# Substitutions in a minibinder against a Methylothermaceae PepSY-like protein

The target is a putative beta-lactamase-inhibitor-like PepSY-like domain-containing protein from Methylothermaceae.

Target sequence: MNGKWLITAALLGGFGLNLQAEEISLEQVPEAVRQAFQKAHPNARDVEVEYEADEYDEPLYEFEFRRNSHKEEALYHTDGSFFGYERKLSPGLLPPAVKAQVRQRFPDGKIEEAEVVVNAQGEPLAYEVEVETPAGEWELYFNADGSFINQRRG

Starting minibinder: DEEVREFLIELLEYIEELQEDGEDDEEMDETDVRLLRHRISHQNPEIYERFRERENWTYESFKEAIRELLQ

This is the structural model for those sequences.
């Protein structure tokens, strides 16, 4: 096979070390969570679900699905309550407080991508920022007020 | 001024990403509209009035509002 270590799928042990992003079957999703998702998104297609252990310092179920022609992501607490929708966000639209924290932690870093979690009213709840540094990539997570939650290797 | 102009350019680029292959007269998702208005009201509240309480925003109408402010 061509390319470097594109066999990460074949080396599941190495790739499996990313425990925070486990794809699971719908059977493994708690009934309350599954019912909440199905009620909110009865017409969802191509549904995939992952268990997110600690991106935002709490366990969440993340559903990826298609609504009409667009991919969407919805996050639920383990008890089935809605956490928010995850949306791609232009780095230029990140709050200044978030950008300042990224710069403080990684002064030689470059923001590559950003995401925002919003409630049903479009209000931001949290931000995820991908930062490229000479030493590698990082994912940083922030509360809506810009306070730091967590970071990990990307 | 320059700061507001840069913000408006970022908004246009972001809306182009949201639209992808969508039609210009397609209605924007209400959650996205509310997110955009939230970011505008917090970053540049002076221009927020142009976006306040509008219904049935399309990609075209939202981008046109931004272009008006860039003029």
């Amino acid at each position: 096979m061509n390319g470097k270590w594109l066999i990460t799928a074949a080396l599941l042990g190495g790739f499996g070390l990313n425990l925070q992003a486990e794809e699971i079957s719908l059977e493994q999703v708690p009934e309350a969570v599954r019912q909440a998702f199905q009620k909110a998104h009865p017409n969802a297609r191509d549904v995939e679900v992952e268990y997110e252990a600690d991106e935002y310092d709490e366990p969440l179920y993340e559903f990826e699905f298609r609504r009409n022609s667009h991919k969407e992501e919805a996050l639920y607490h383990t008890d089935g309550s809605f956490f928010g929708y995850e949306r791609k966000l232009s780095p230029g639209l990140l709050p200044p407080a978030v950008k300042a924290q990224v710069r403080q932690r990684f002064p030689d870093g470059k923001i590559e991508e950003a995401e925002v979690v919003v409630n049903a009213q479009g209000e931001p709840l949290a931000y995820e920022v991908e930062v490229e540094t000479p030493a590698g990539e990082w994912e940083l997570y922030f509360n809506a007020d810009g306070s730091f939650i967590n970071q990990r290797r990307g | 001024d320059e700061e507001v102009r840069e913000f408006l350019i970022e908004l246009l680029e972001y809306i182009e990403e949201l639209q992808e292959d969508g039609e210009d007269d397609e209605e924007m998702d209400e959650t996205d509209v509310r997110l955009l208005r939230h970011r505008i009201s917090h970053q540049n509240p002076e221009i927020y009035e142009r976006f306040r309480e509008r219904e049935n925003w399309t990609y075209e109408s939202f981008k046109e509002a931004i272009r008006e402010l860039l003029q």

All structures and binding outcomes described here come from computation, and none has been measured.

## G22A/Q43H/R54L

Predicted affinity decreases for G22A/Q43H/R54L relative to the starting design, which is the first baseline. Gln43, in the binder's second helix, rests against the target's Pro96, whereas histidine there makes no lasting contact. Binder positions 22 and 54 lie in loops and stay clear of the target before and after. The lost proline contact is the visible change, but an effect of the loop substitutions on the binder's fold cannot be excluded.

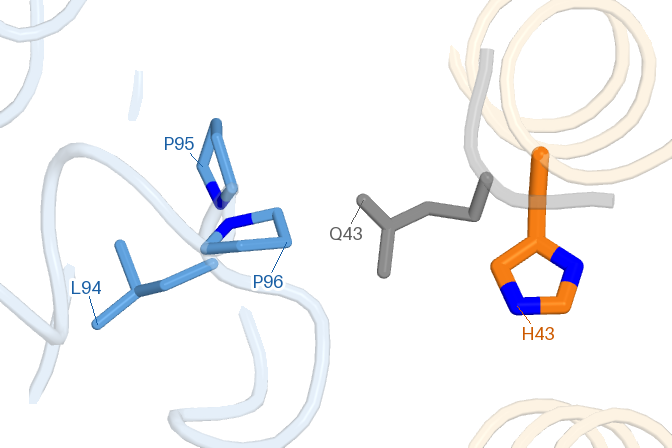
Q43H near the target's Leu94, Pro95 and Pro96, with the old side chain in gray, the new one in orange and target residues in blue. Each close-up shows one of several predicted models, with close polar atoms joined by dashes; the discussion ignores those that don't recur across predictions.

## D32R

The D32R mutant is predicted to bind more weakly than the baseline. Asp32, in the binder's second helix, forms a salt bridge with Arg87 on a target strand. The new arginine still touches Arg87 but places positive charge beside positive charge, a likely reason for the decline. Binder Thr31 gains a hydrogen bond to Arg87, while binder Gln43 leaves the target's Pro96.

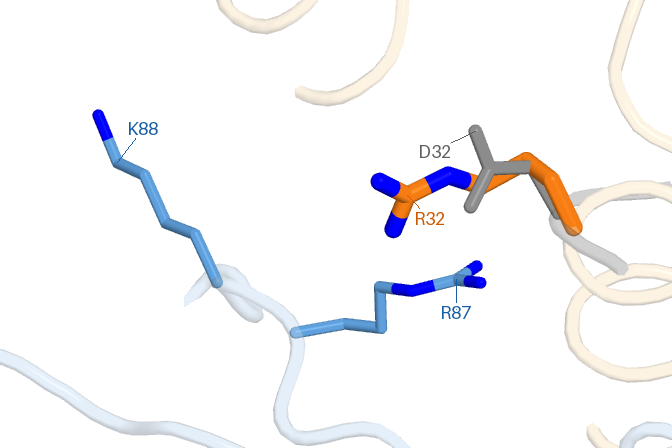
D32R beside the target's Arg87 and Lys88.

## D29N/T31S/R34Y

The calculation disfavors D29N/T31S/R34Y. Asp29, in a binder loop, forms salt bridges with the target's Arg67 and Arg87, which neutral asparagine only grazes. In the binder's second helix, Ser31 is as loosely engaged as the threonine was. Tyr34 extends the old arginine's contact with target Gln121 to Gly122 and Glu123, hydrogen bonding to the latter. Despite this and new contacts with target His70, the mutant falls behind, perhaps because of the lost charge pairing, though no substitution is tested alone.

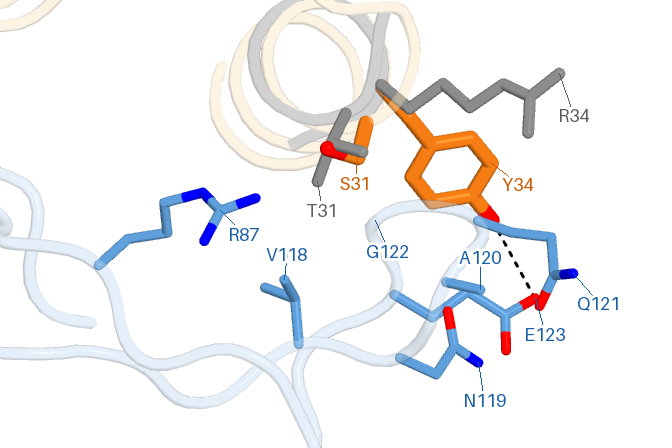
R34Y and T31S near the target's Arg87 and the stretch from Val118 to Glu123.

## T31I

With T31I, predicted affinity increases. The binder's Thr31 only skims the target's Arg87 and the stretch around Ala120, while isoleucine settles against Tyr85, Arg87 and Ala120. Isoleucine keeps threonine's branched shape but replaces the hydroxyl with a larger hydrocarbon group, which plausibly suits the aromatic ring and methyl group on this patch. The contact between binder Gln43 and target Pro96 disappears here too, so it seems dispensable. This mutant becomes the baseline.

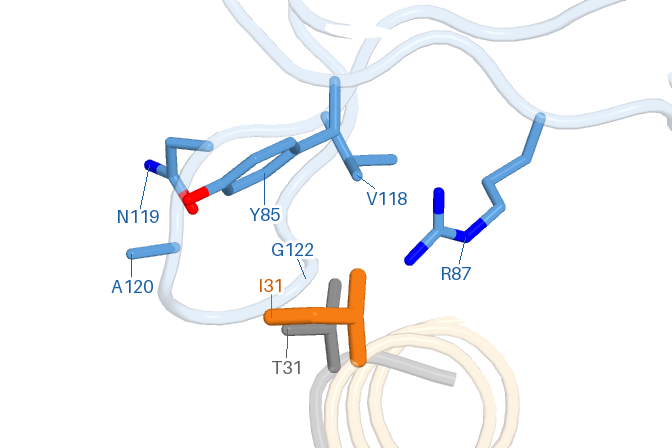
T31I among the target's Tyr85, Arg87, Val118, Asn119, Ala120 and Gly122.

## Y14I/E17Y/I31L

Y14I/E17Y/I31L is expected to hurt binding severely. In the baseline, Tyr14 of the binder's first helix hydrogen bonds to the backbone of target Lys88 and lies against Lys88, Leu89, Ser90 and Leu93. Binder Glu17 just reaches target Ser90, and Ile31 fills the patch by target Tyr85. The mutant cannot be placed reliably on the target, so its contacts are unknown. Removing the well-connected tyrosine is a natural suspect, but this mutant cannot separate the three effects.

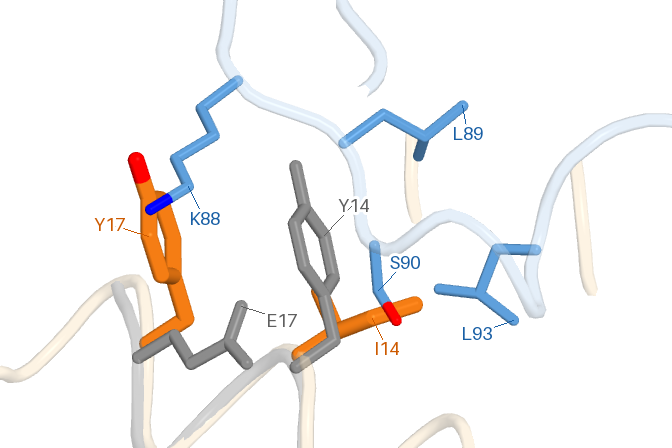
Y14I and E17Y, overlaid on the baseline pose, near the target's Lys88, Leu89, Ser90 and Leu93.

## I31F

Predicted affinity decreases sharply with I31F. Phenylalanine at binder position 31 still meets the target's Tyr85 and Ala120, but it loses isoleucine's contact with Arg87. That modest change hardly explains so large a drop. One inference is that a broad, rigid ring fits this site less well than a compact branched chain, so hydrophobicity alone is insufficient.

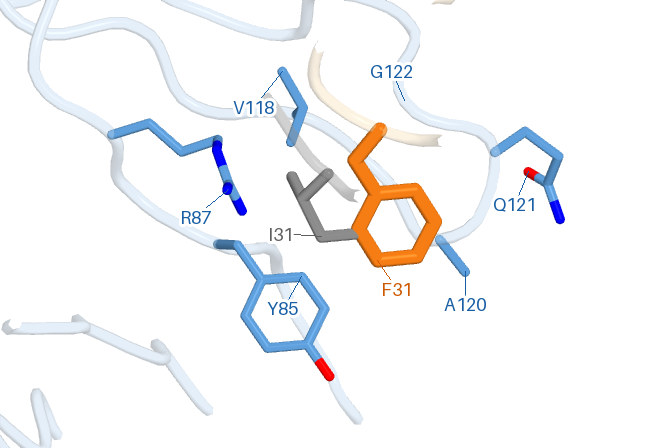
I31F among the target's Tyr85, Arg87, Val118, Ala120, Gln121 and Gly122.

## L11A

L11A leaves predicted affinity essentially unchanged. Leu11, in the binder's first helix, leans on Leu93 in a target helix, and the shorter alanine hardly reaches it. Binder Arg39 meanwhile picks up a contact with target Pro95. Other binder residues also cover Leu93, which may be why this one can shrink at little cost. The baseline keeps Leu11.

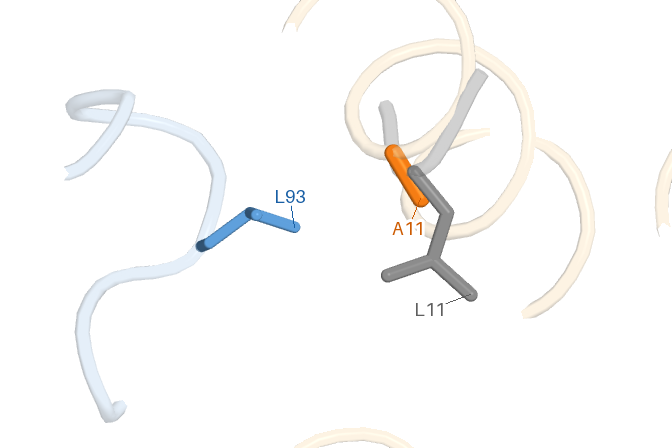
L11A opposite the target's Leu93.

## D32R with Ile31 present

Made on the current baseline, D32R is again disfavored by the calculation. The binder's salt bridge to target Arg87 gives way to a close approach of like charges, and binder Ile31 also loses its contact with Arg87. The same result in both backgrounds supports the inference that positive charge is unwelcome here.

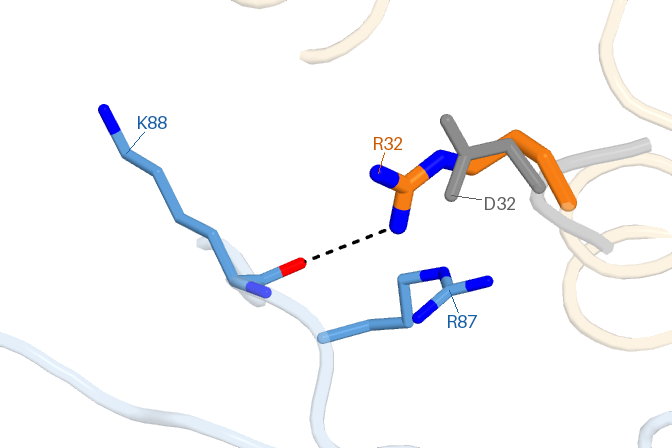
D32R next to the target's Arg87 and Lys88.

## F7L

The F7L mutant is predicted to bind about as tightly as the baseline. Phe7, in the binder's first helix, covers part of target Leu93, which leucine merely brushes. Binder Ile31 loses touch with target Ala120, while binder Asp21 gains a salt bridge to target Lys88 and the binder's loop forms hydrogen bonds to target Ser69 and His70. These shifts may offset one another, and the substitution is not kept.

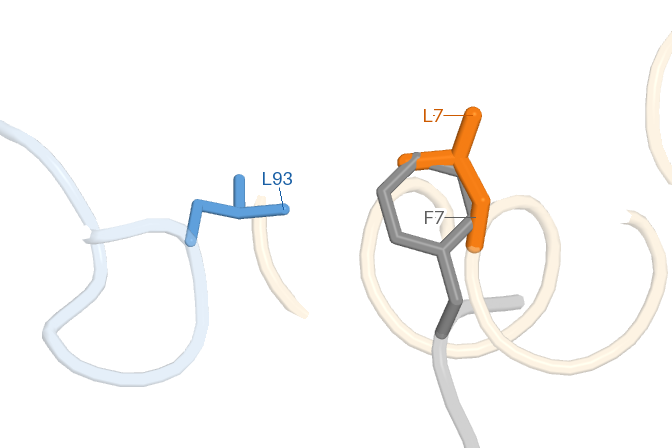
F7L opposite the target's Leu93.

## E17D/H38F/R39Q

The calculation is indifferent to E17D/H38F/R39Q, and the baseline stays. Shortening binder Glu17 removes a marginal contact with target Ser90. In the binder's second helix, Phe38 retains histidine's contact with target Pro124 but not with Glu123. Gln39 gives up arginine's hydrogen bond to the backbone of target Leu93 and sits loosely near Leu89 and Leu93. That bond appears nonessential, although new contacts from binder Glu10 to target Ser90 and binder Tyr59 to target His70 could mask a cost.

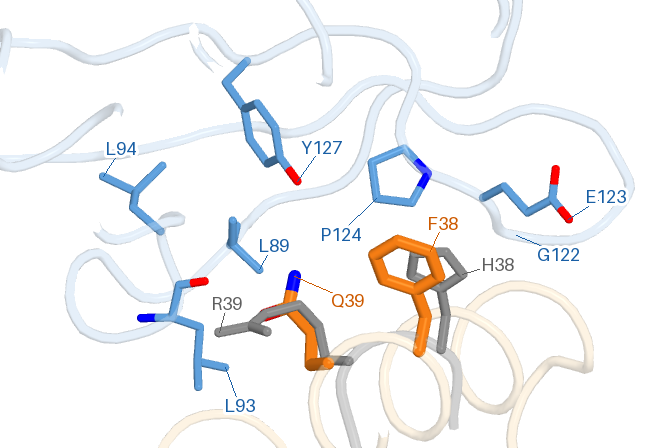
H38F and R39Q near the target's Leu89, Leu93, Leu94, Gly122, Glu123, Pro124 and Tyr127.

## Y14V

Y14V is predicted to bind far more weakly. The calculation finds no dependable arrangement of the complex, and this time the binder's tyrosine is the only residue changed. Valine is much shorter and has no hydroxyl, so it presumably can neither span the target surface from Lys88 to Leu93 nor offer a side-chain hydrogen bond to the Lys88 backbone.

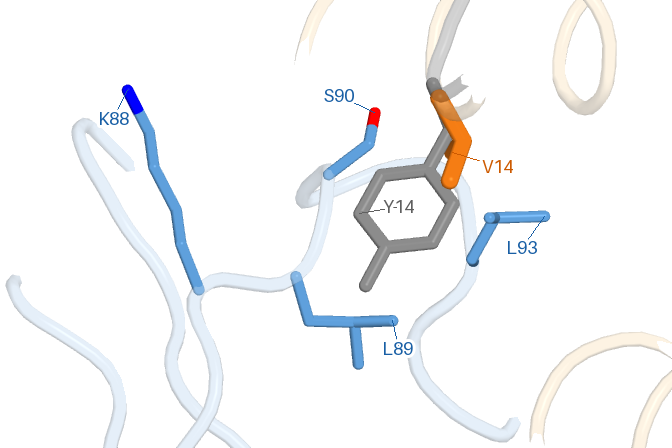
Y14V, overlaid on the baseline pose, beside the target's Lys88, Leu89, Ser90 and Leu93.

## Y14I

Y14I is also strongly disfavored by the calculation. As with valine, the binder's position on the target becomes uncertain, so a slightly larger aliphatic group does not stand in for the tyrosine ring. This substitution alone is enough to account for the decline of Y14I/E17Y/I31L, which therefore says little about binder Tyr17 or Leu31.

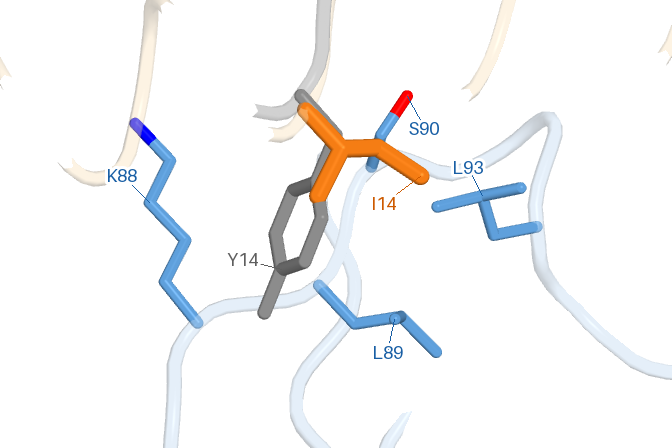
Y14I, superimposed on the baseline pose, beside the target's Lys88, Leu89, Ser90 and Leu93.

## F7L/E17R/H38D

A large decrease in predicted affinity follows F7L/E17R/H38D. Binder Leu7 again only brushes target Leu93, and Arg17 has no persistent partner. Binder His38 lies against the target's Glu123 and Pro124, whereas aspartate scarcely reaches the proline. New hydrogen bonds from binder Asp25 to target Ser69 and His70 do not rescue the mutant. Since F7L alone is neutral, suspicion falls on the other substitutions. Asp38 removes a ring and brings negative charge near target Glu123, making it a plausible but unproven cause.

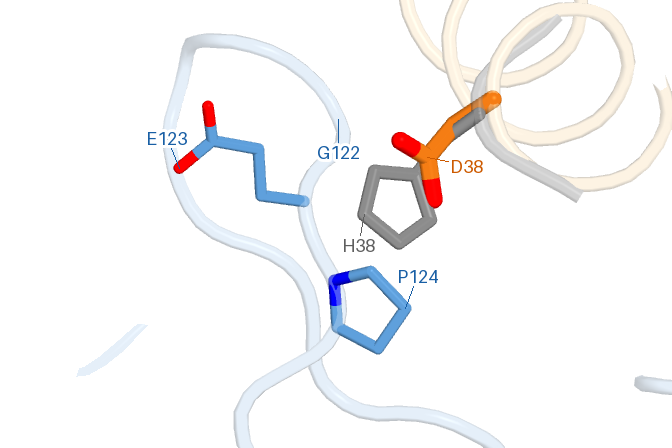
H38D near the target's Gly122, Glu123 and Pro124.

## D32Y

D32Y is expected to hurt binding greatly. Tyrosine cannot reproduce the salt bridge between binder Asp32 and target Arg87, and the mutant yields no trustworthy model of the complex. The lost charge and the added bulk are both possible explanations, with no new contacts available to distinguish them.

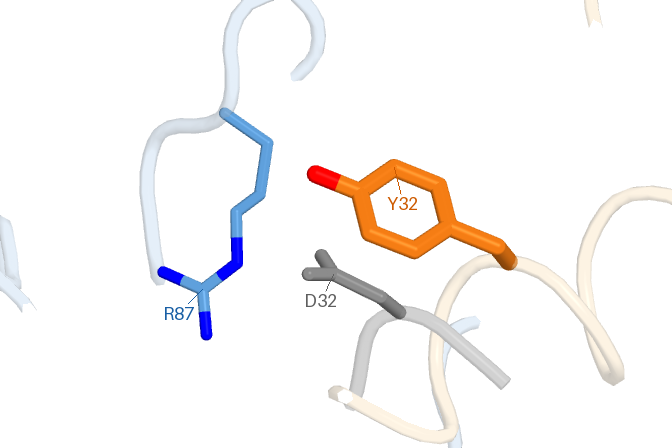
D32Y, overlaid on the baseline pose, by the target's Arg87.

## D32S

Predicted affinity holds about steady with D32S, which is not adopted. Serine makes only glancing contact with target Arg87, and binder Asp29 also loses its salt bridge to target Arg67, while the binder's loop gains hydrogen bonds to target Ser69 and His70. The salt bridge at position 32 thus appears replaceable. Small aspartate and serine are both tolerated and large arginine and tyrosine are not, which suggests that limited space matters here, beyond any effect of charge.

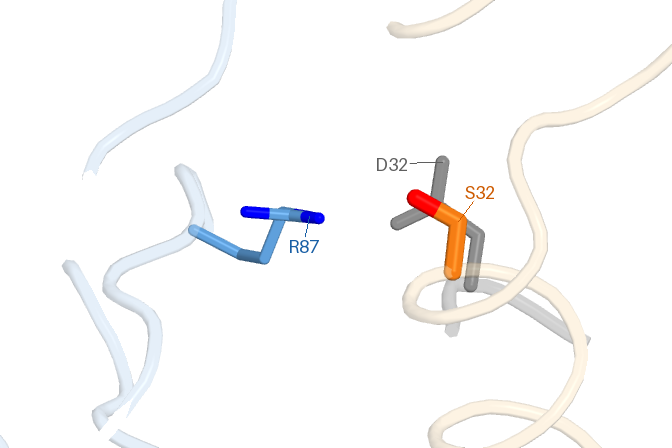
D32S by the target's Arg87.

## L11A/Y14R/E26N

The L11A/Y14R/E26N mutant is predicted to bind much more weakly. Binder Arg14 preserves the hydrogen bond to the backbone of target Lys88 and the contacts with Lys88, Ser90 and Leu93, but loses Leu89. Ala11 again retreats from target Leu93, and Asn26 in the binder's loop gives up faint contacts with target Ser69 and His70. L11A alone is neutral and every other replacement of Tyr14 fares badly, so the missing ring is the likeliest cause, though it is not isolated here. The hydrogen bond by itself seems insufficient.

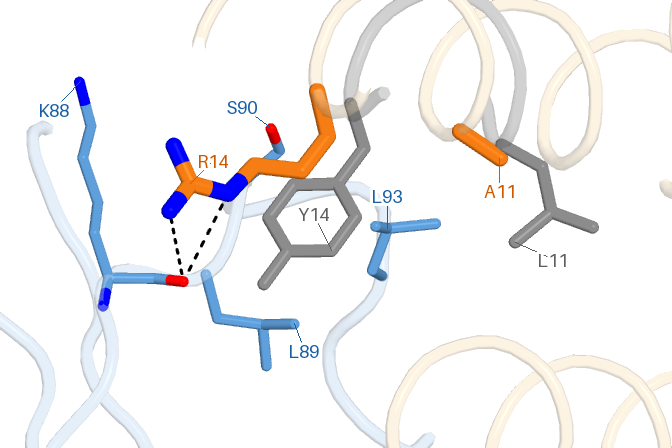
Y14R and L11A near the target's Lys88, Leu89, Ser90 and Leu93.

## R39L

The calculation favors R39L. Binder Arg39 hydrogen bonds to the backbone of target Leu93, while leucine forgoes that bond and only lightly touches Leu89 and Leu93. Binder His38 also loses its contact with target Glu123, so the contacts do not explain the gain. Possibly a moderate-sized nonpolar side chain is easier to accommodate beside these leucines than a charged one. The mutant becomes the baseline, carrying Ile31 and Leu39.

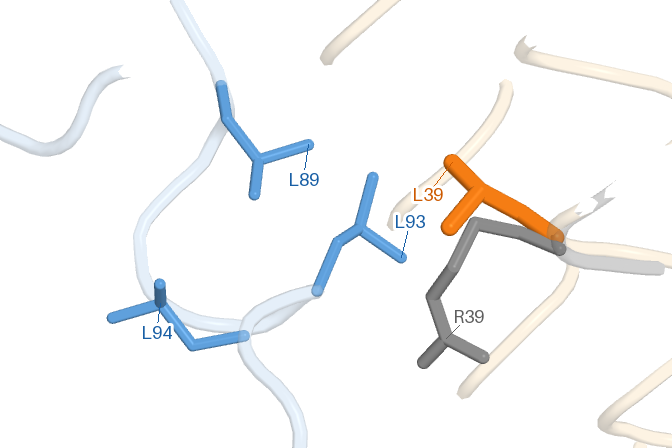
R39L near the target's Leu89, Leu93 and Leu94.

## L18Y/L35V/L39Y

Predicted affinity decreases steeply for L18Y/L35V/L39Y. Position 18, in the binder's first helix, stays at the fringe of target His70. Binder Val35 keeps leucine's contact with target Val118 and adds Gly122, and Tyr39 presses against target Leu89 and hydrogen bonds to Tyr127. Binder Glu10 and Glu26 gain hydrogen bonds too, leaving the drop unexplained by contacts. Crowding by the tyrosines or valine's low helix propensity could contribute, but the effects cannot be separated.

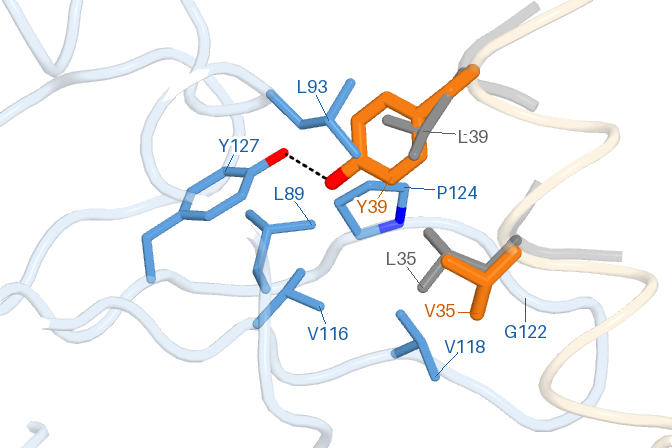
L39Y and L35V among the target's Leu89, Leu93, Val116, Val118, Gly122, Pro124 and Tyr127.

## E27L/R34N/L35M

E27L/R34N/L35M is predicted to bind more tightly and replaces the baseline. Binder loop position 27 has no stable target contact before or after. Binder Arg34 hydrogen bonds to the backbone of target Ala120 and touches Gln121, whereas Asn34 bonds to the Gln121 backbone and lies against Gly122. Binder Met35 keeps leucine's contact with target Val118, reaches Arg87 and forms a backbone-to-backbone hydrogen bond with Gly122.

Elsewhere, binder Glu10 engages target Ser90 and Gly92, and binder His38 regains target Glu123. Binder Tyr14, Glu26 and Asp29 lose their links to target Ser90, His70 and Arg87, respectively. A closer fit of the second helix against the target loop around Gly122 may underlie the gain, but no single substitution can be credited.

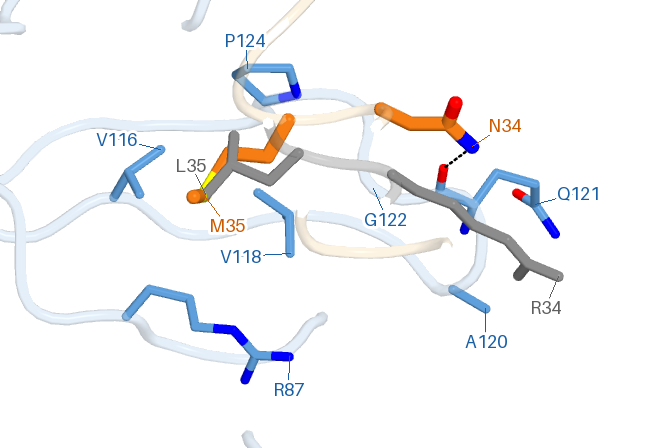
L35M and R34N among the target's Arg87, Val116, Val118, Ala120, Gln121, Gly122 and Pro124.

## The final design

The best design overall carries E27L/T31I/R34N/L35M/R39L. It is predicted to bind far more tightly than the starting design, and its interface is modelled with confidence.

Final minibinder: DEEVREFLIELLEYIEELQEDGEDDELMDEIDVNMLRHLISHQNPEIYERFRERENWTYESFKEAIRELLQ

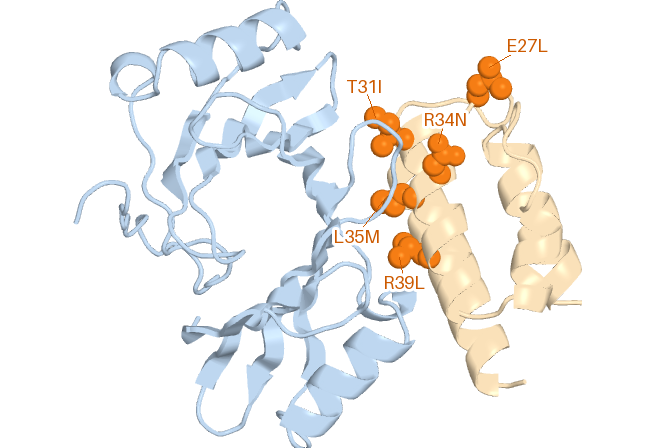
The final complex, with the target in pale blue, the binder in pale orange and side chains that differ from the start as orange spheres.

## What the predictions favor against this target

In the binder's first helix, the predictions favor keeping Tyr14, which combines a hydrogen bond to the backbone of target Lys88 with ring contacts to Leu89 and Leu93. Binder Phe7, Glu10 and Leu11 also surround target Leu93, although position 7 or 11 can individually be made smaller with little predicted effect.

In the second helix, the calculation prefers a compact, branched hydrophobe at position 31, with isoleucine against target Tyr85 and Ala120, and a small side chain at 32, either aspartate paired with target Arg87 or serine. Leucine is favored over arginine at 39, and in the final model it nestles against target Leu89, Pro95 and Tyr127. Binder Asn34 and Met35 are favored as part of a combined change and engage the target loop around Gly122. Binder His38 against target Pro124, His42 against target Pro95, and the loop residue Asp29 paired with target Arg67 complete the interface.

The predictions argue against valine or isoleucine at binder position 14, phenylalanine at 31, and arginine or tyrosine at 32. Arginine at 14, aspartate at 38 and tyrosine at 39 are also suspect, though each is seen only alongside other substitutions.